# Nanobody substitutions against an HU family DNA-binding protein

Target, an HU family DNA-binding protein from Eubacteriales: MTKSDFVYVIAEKTGLTKRDAERATDAVFEAVAEILCGGDRVQFPGFGSFSVRRRAAFTGRHPKTGEPLPIPETMVPVFEPSRQLKEKVND

Starting nanobody, numbered sequentially along the chain: QVQLVESGGGSVQAGGSLRLSCAASGYTDSIKVMAWFRQAPGKGDERVAVITRRFGSANYADSVKGRFTISQDNAKNTVYLQMNSLKPEDTALYYCASKTVTVGGPAKTNWGQGTQVTVSS

Predicted structure:
């Protein structure tokens, strides 16, 4: 399924034109991205939540030499599905 | 087409406070996220604080959490960094950044020139 296929589904579900359905689709993902870029979370009851997990900096080991290797802090976007969504997928 | 100008840097003794400002001009309507970075001598860049323009939510590096506060005045297209309980290790060139957030297109980051903060013992 492509983005265009998805936009068509949105247009059918809402009665919007394809143009307006595409604008709405882009706005949803853009809003989620804005929230996550600020380090915040958003929850969609019945579906799941989007958040950012911080992977703390630590000192690892180089896999070939065994020498200490500093690993920088990173921010990882995550999606946590709701129990309801998990159950629906298994019905 | 976005210009960022920082101000408010200077020299203070340890334990002191400073407030930095970053004024944005140009095509500011596209800005979604504003951040403060710092670069200390001999170290890489560190993102100190970030704020979303629409939601006002803020996040901080662990090294400054509880001492620094980012805030914004969207009517003036300006963000601030209130720096309290300053330490010598906070000495750095502080600069702001603005980011657009789009899906499917390239992200655009604009950088300011920076303002020097020096904290002496």
């Amino acid at each position: 399924m492509t983005k265009s296929d998805f936009v068509y589904v949105i247009a059918e579900k809402t009665g919007l034109t394809k143009r307006d359905a595409e604008r709405a689709t882009d706005a949803v993902f853009e809003a989620v991205a804005e929230i996550l870029c600020g380090g915040d979370r958003v929850q969609f009851p019945g579906f799941g939540s989007f958040s950012v997990r911080r992977r703390a900096a630590f000192t690892g080991r180089h896999p070939k030499t065994g020498e200490p290797l500093p690993i920088p802090e990173t921010m990882v976007p995550v999606f946590e599905p709701s129990r309801q969504l998990k159950e629906k997928v298994n019905d | 087409q976005v210009q960022l100008v920082e101000s408010g840097g200077g020299s203070v003794q340890a334990g002191g406070s400073l407030r930095l400002s970053c004024a944005a001009s140009g095509y500011t309507d596209s800005i979604k996220v504003m951040a403060w970075f710092r670069q200390a001598p001999g170290k890489g860049d560190e993102r100190v604080a970030v704020i979303t323009r629409r939601f006002g939510s803020a996040n901080y590096a662990d090294s400054v959490k509880g001492r620094f506060t980012i805030s914004q005045d969207n009517a003036k297209n300006t963000v601030y960094l209130q720096m309290n309980s300053l330490k010598p290790e906070d000495t750095a060139l502080y600069y702001c950044a603005s980011k657009t957030v789009t899906v499917g297109g390239p992200a655009k980051t604009n950088w300011g020139q920076g303002t020097q903060v020096t904290v002496s013992s």

All structures here are predicted, and every outcome comes from scoring those models, not from measurement.

## CDR2 and CDR3 side chains

What does p.Val50Ile + p.Phe55Tyr do in the binder's CDR2?

Result: The variant underperforms in silico, so the starting design stays as the template, the best design so far. Neither has a reliable pose, leaving no contacts to explain why.

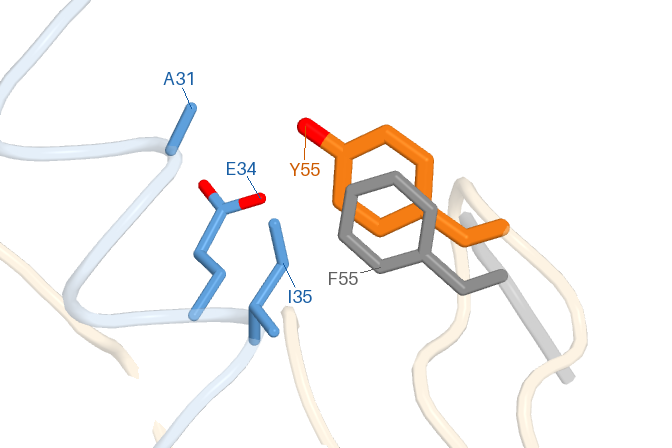
Binder p.Phe55Tyr with target Ala31, Glu34 and Ile35; close-ups show old side chains in gray, new ones in orange and target residues in blue. Dashes in these pictures mark polar contacts in a single prediction; the text counts only contacts that most of the models share.

What about p.Val50Asn + p.Arg54Leu, adding an amide and removing a charge in CDR2?

Result: It is inferior by the score and is dropped. The binder's placement remains uncertain.

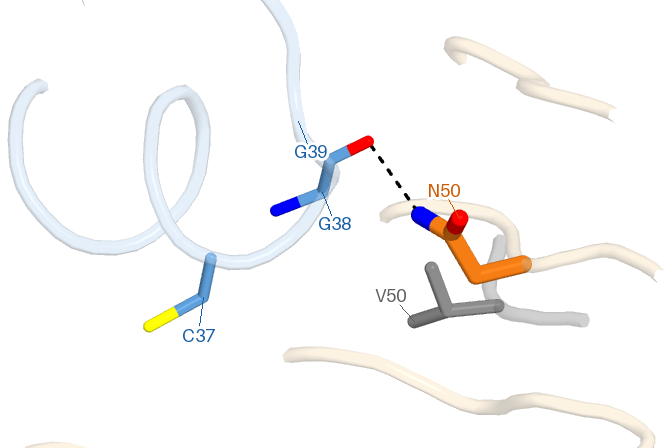
Binder p.Val50Asn with target Cys37, Gly38 and Gly39.

How does CDR2 take the aliphatic pair p.Phe55Val + p.Ser57Leu?

Result: The modelled interface deteriorates, and the template stays. Without a trustworthy pose, the cause is unknown.

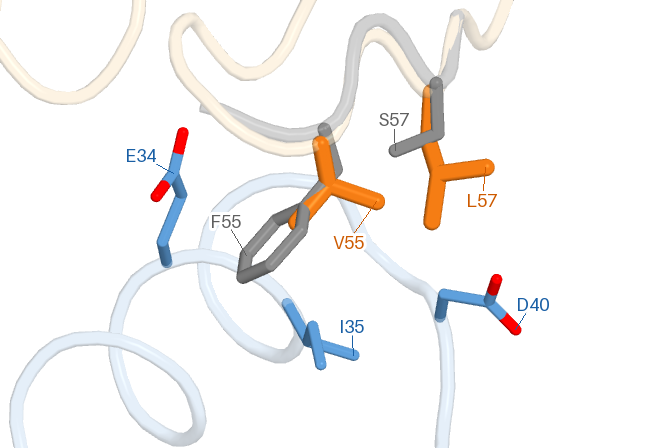
Binder p.Phe55Val + p.Ser57Leu with target Glu34, Ile35 and Asp40, the old binder overlaid on the new pose.

What follows from p.Phe55His + p.Val101Asn, which puts polar groups in CDR2 and CDR3?

Result: This variant also underperforms in silico and is discarded. It gives no dependable contacts to interpret.

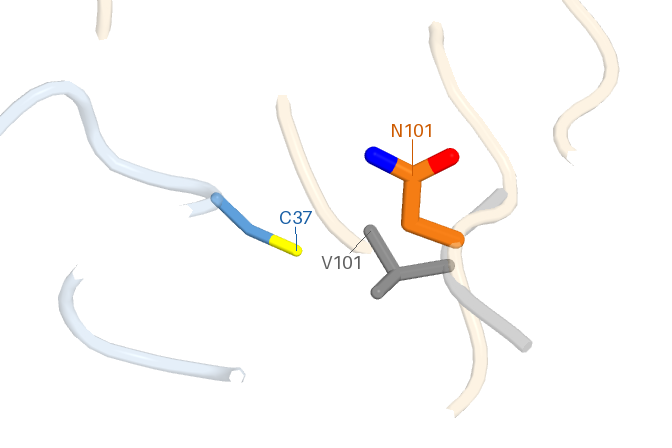
Binder p.Val101Asn with target Cys37, the old binder overlaid on the new pose.

What does p.Thr102His do on its own in CDR3?

Result: The score is essentially unchanged, and the template keeps Thr102. The pose is unresolved with either residue.

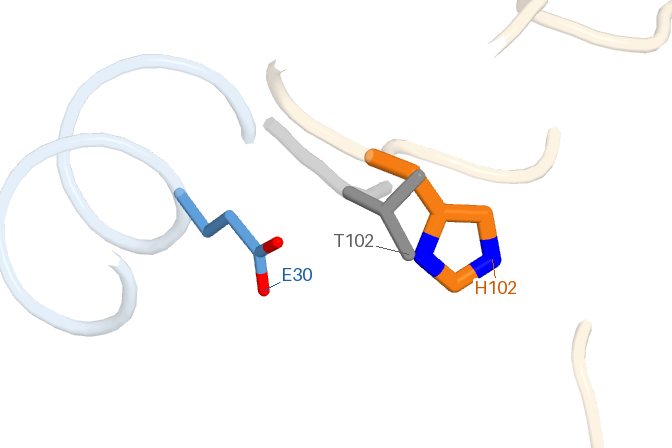
Binder p.Thr102His with target Glu30.

## The CDR loops and the target's helices

How does p.Lys32Gly + p.Gly104Glu, in CDR1 and CDR3, compare?

Result: The modelled interface improves greatly, and this becomes the template. A credible pose emerges, with binder Gly32 grazing target Glu34 and binder Glu104 just reaching target Lys3. Glycine may give CDR1 room and flexibility, while glutamate complements lysine's positive charge. These faint contacts hardly explain so large a gain, and neither substitution can be credited alone.

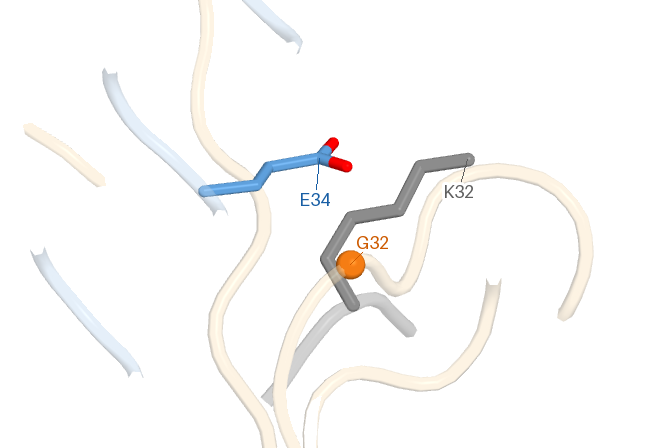
Binder p.Lys32Gly with target Glu34.

What is the effect of p.Phe55Tyr alone?

Result: It is inferior by the score, so Phe55 stays. Both CDR2 rings rest against target Ile35, and the contacts do not reveal the cause. Possibly tyrosine's hydroxyl is awkward to accommodate at this nonpolar patch.

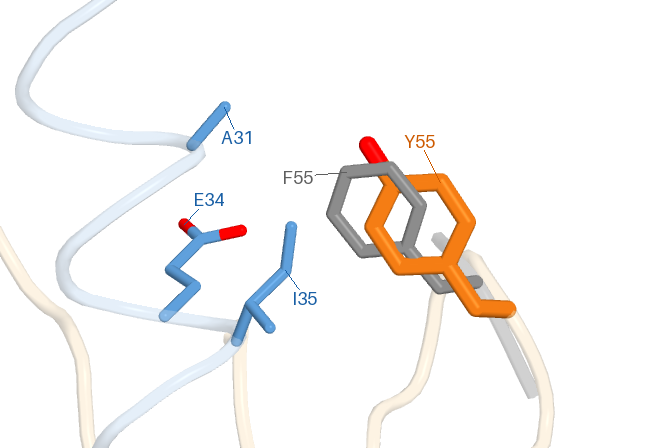
Binder p.Phe55Tyr with target Ala31, Glu34 and Ile35.

What happens when p.Val101Ile + p.Val103Ala enlarges one CDR3 side chain and trims another?

Result: The variant outperforms the template in silico and replaces it. Binder Ile101 keeps valine's packing against target Ala33 and Glu34 and extends to Cys37. Binder Ala103 still sits against target Asp26 and Glu30, and its backbone gains a hydrogen bond to Glu30. Longer nonpolar reach, a closer backbone approach, or both could be responsible.

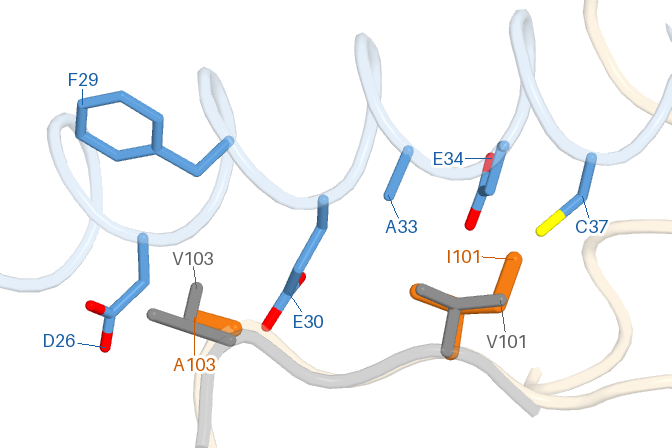
Binder p.Val101Ile + p.Val103Ala with target Asp26, Phe29, Glu30, Ala33, Glu34 and Cys37.

## CDR2 and the target's Glu34 to Asp40 stretch

What comes of p.Val50Gln?

Result: The modelled interface deteriorates sharply, and Val50 is retained. Valine lies against target Gly38, at the end of a helix, whereas glutamine hydrogen-bonds to the backbone of target Cys37. Binder Arg47 loses its own bond to that backbone, while binder Val33 and Phe55 lose contact with target Glu34 and Ala31, respectively. The longer, polar side chain seems to gain its bond at the expense of the surrounding fit.

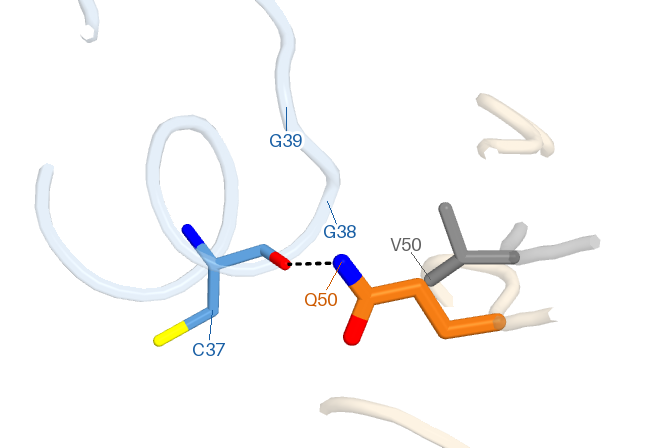
Binder p.Val50Gln with target Cys37, Gly38 and Gly39.

How does p.Ser57Asn + p.Lys99Ile, in CDR2 and CDR3, fare?

Result: It is far inferior by the score and is dropped. Binder Asn57 touches and hydrogen-bonds to target loop residue Asp40, just as serine does. Binder Lys99 brushes target Cys37, but Ile99 finds no consistent partner. The pose moves, and binder Arg47 loses its bond to the Cys37 backbone. Either substitution could drive the shift.

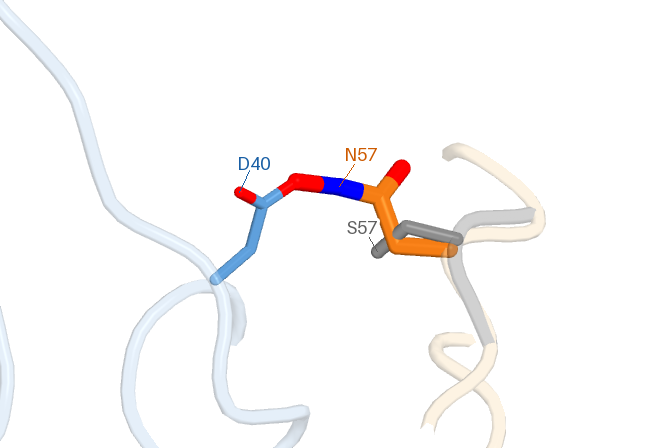
Binder p.Ser57Asn with target Asp40, the old binder overlaid on the new pose.

What does p.Phe55Trp + p.Lys99Asn do?

Result: The variant underperforms heavily in silico, and the template stands. Binder Phe55 covers target Ala31 and Ile35, and binder Lys99 skims Cys37, but the variant has no reliable pose. Tryptophan may be too bulky, or lysine may matter more than its light contact suggests, since both variants replacing it fall steeply.

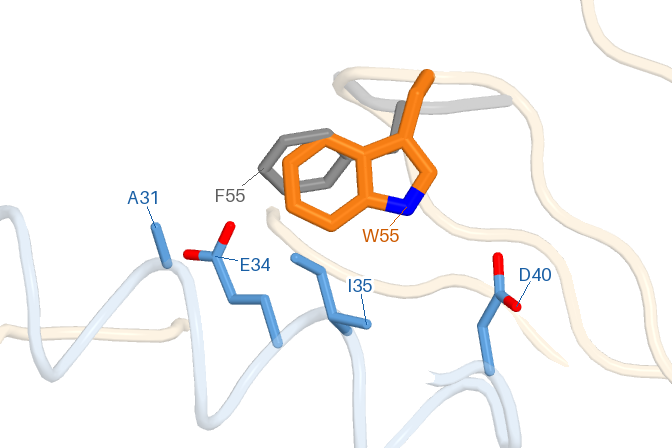
Binder p.Phe55Trp with target Ala31, Glu34, Ile35 and Asp40, the variant overlaid on the earlier pose.

What is the effect of p.Arg54His in CDR2?

Result: The modelled interface improves, giving a new template. Binder Arg54 forms a salt bridge with target Glu34; His54 instead packs against it and hydrogen-bonds through both side chain and backbone. Binder Thr52 now touches Glu34 too, the backbone of binder Arg53 bonds to it, and binder Val33 reaches target Cys37. The compact histidine probably lets the loop close around the glutamate. That apparently outweighs losing the salt bridge, binder Arg47's bond to Cys37 and binder Ser57's packing on target Asp40.

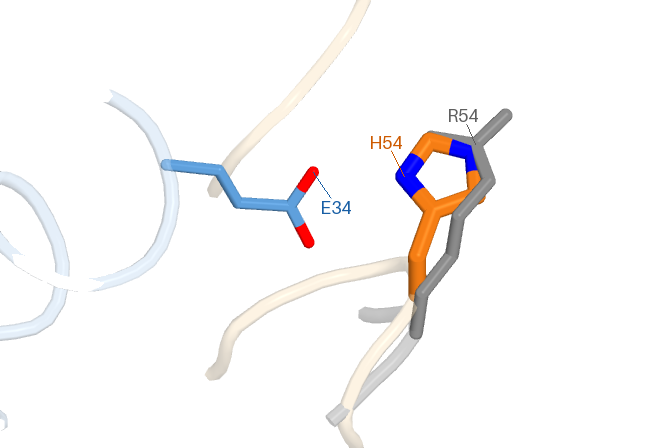
Binder p.Arg54His with target Glu34.

How does CDR2 respond to p.Val50Ser + p.Thr52Asn?

Result: By the score it is much inferior, and it is discarded. In the template, binder Val50 and Thr52 lie against target Gly38 and Glu34, respectively; the variant cannot be placed with confidence. Both substitutions remove methyl groups, so lost packing is plausible, though their effects cannot be separated.

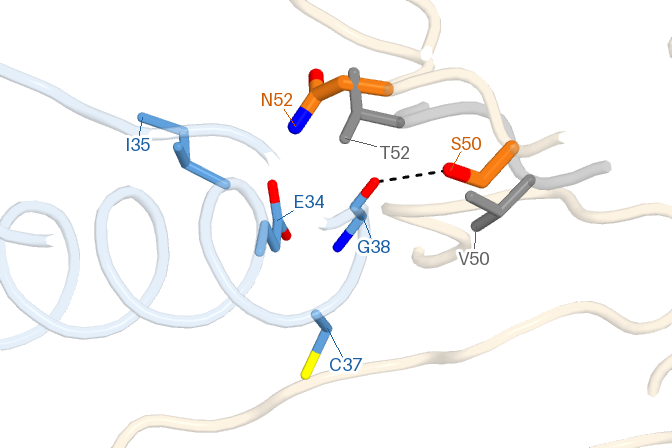
Binder p.Val50Ser + p.Thr52Asn with target Glu34, Ile35, Cys37 and Gly38.

## The binder's loops around target Glu30 and Glu34

What happens when p.Gly32Lys + p.Ile101Val restores two starting residues?

Result: It underperforms in silico, so Gly32 and Ile101 remain. Binder Lys32 makes fuller contact with target Glu34 than glycine does, but neighbouring Val33 loses its contact there. Binder Ile101 packs against target Ala33, Glu34 and Cys37, whereas valine only grazes Glu30, Ala33 and Cys37. Looser CDR3 packing, crowding in CDR1, or both may account for the decline.

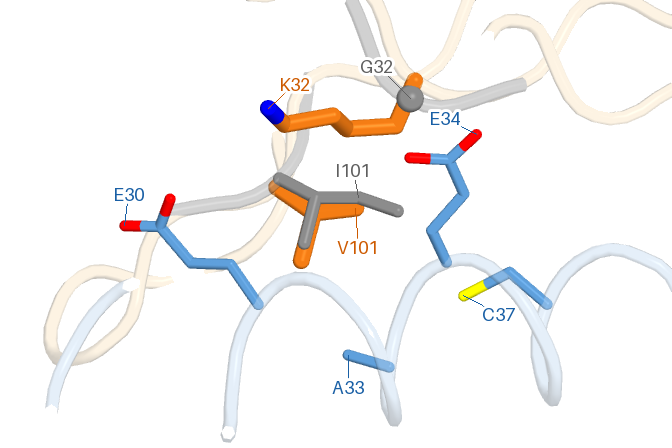
Binder p.Gly32Lys + p.Ile101Val with target Glu30, Ala33, Glu34 and Cys37.

How does p.Phe55Tyr + p.Ile101Tyr compare?

Result: The modelled interface deteriorates severely, and the template is kept. With no credible pose, the variant retains no clear counterpart to binder Phe55's packing on target Ala31, Glu34 and Ile35, or Ile101's on Ala33, Glu34 and Cys37. Tyr55 alone is unfavorable in an earlier template, and a large ring at position 101 may compound the problem.

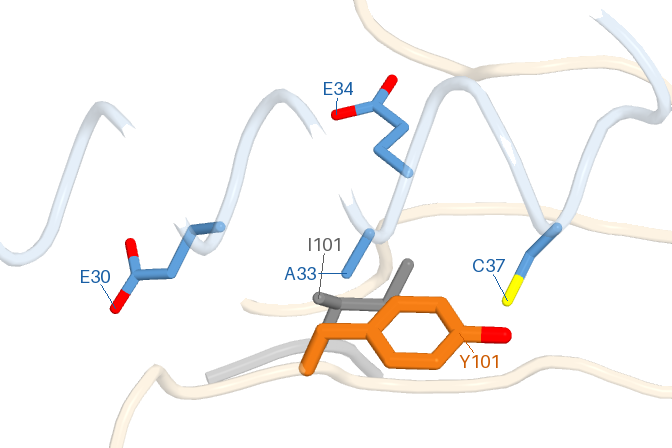
Binder p.Ile101Tyr with target Glu30, Ala33, Glu34 and Cys37.

What does p.Thr52Ser + p.Thr102Tyr do across CDR2 and CDR3?

Result: The variant is inferior by the score and is set aside. Binder Ser52 adds a hydrogen bond to its packing on target Glu34. Where binder Thr102 only brushes target Glu30, Tyr102 rests against Glu30 and Glu34 and bonds to the latter. Binder Ser57 and Ile101 gain packing on target Asp40 and Glu30, respectively. However, binder Ala103 loses its packing on target Asp26 and Glu30 and its backbone bond, suggesting that this anchor matters more than the additions.

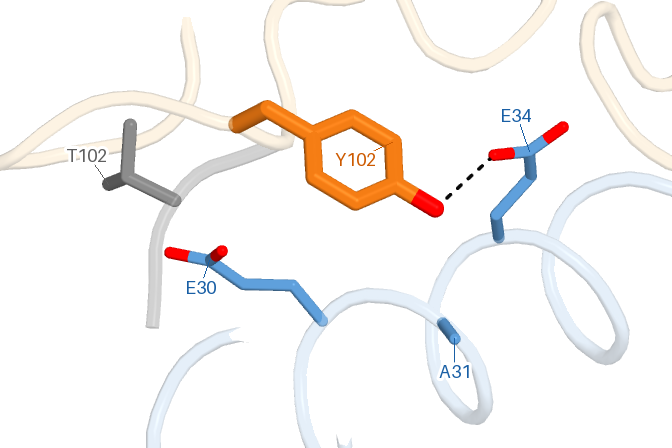
Binder p.Thr102Tyr with target Glu30, Ala31 and Glu34.

What comes of p.Val33Leu + p.His54Arg in CDR1 and CDR2?

Result: It underperforms in silico and is not carried forward. Binder Leu33 contacts target Glu34 and Cys37 as valine does, but binder Arg54 scarcely reaches Glu34. Binder Thr52, Arg53 and Phe55 also lose their contacts with that glutamate, although Arg47 regains its bond to the target's Cys37 backbone. This fits the idea that histidine organizes CDR2, though leucine may contribute to the decline.

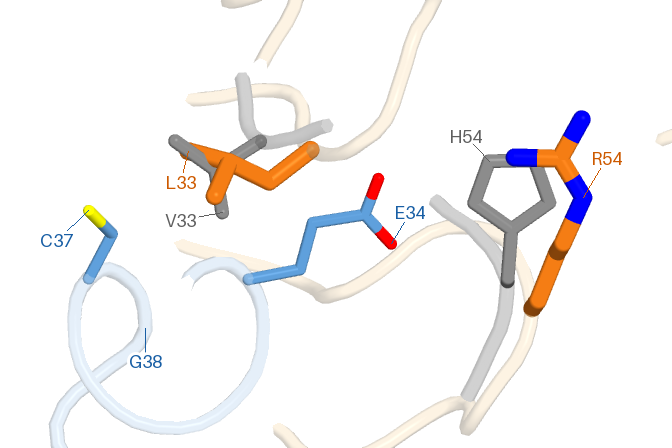
Binder p.Val33Leu + p.His54Arg with target Glu34, Cys37 and Gly38.

## What this target wants from a binder

The best design overall carries p.Lys32Gly + p.Arg54His + p.Val101Ile + p.Val103Ala + p.Gly104Glu. It far outperforms the start in silico, and its predicted interface is moderately confident.

Its sequence: QVQLVESGGGSVQAGGSLRLSCAASGYTDSIGVMAWFRQAPGKGDERVAVITRHFGSANYADSVKGRFTISQDNAKNTVYLQMNSLKPEDTALYYCASKTITAEGPAKTNWGQGTQVTVSS

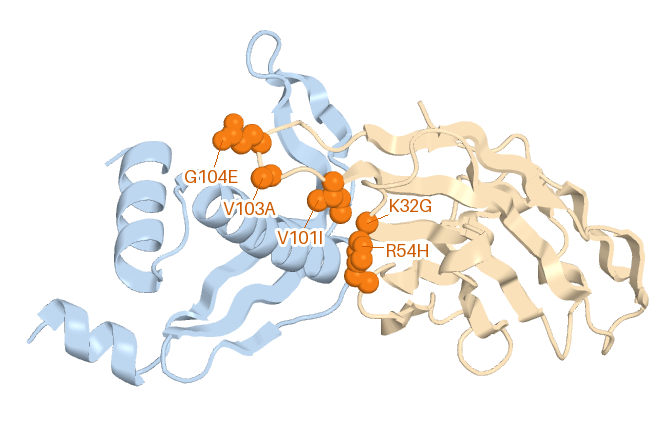
The whole final complex, target in pale blue and binder in pale orange, with side chains that differ from the start as orange spheres.

The predictions favor a close fit around target Glu34, with hydrogen bonds from binder His54 and the Arg53 backbone, packing from Val33 and Thr52, and a small Gly32 nearby. They favor nonpolar side chains of matching size: binder Phe55 on target Ala31 and Ile35, Ile101 on Ala33 and Cys37, and Val50 on Gly38.

At one edge, small binder Ala103 offers its backbone to target Glu30, while binder Glu104 forms a salt bridge with target Lys3, despite the nearby like charge of target Asp26. At the other, binder Ser57 and Asn59 hydrogen-bond to target Asp40 and the Gly38 backbone, respectively.

Single substitutions argue against glutamine at binder position 50, tyrosine at 55 and arginine in place of His54. Paired ones suggest caution over replacing Lys99 or placing large rings at 101 and 102. Overall, the models favor preserving this fit over adding hydrogen bonds that disturb it.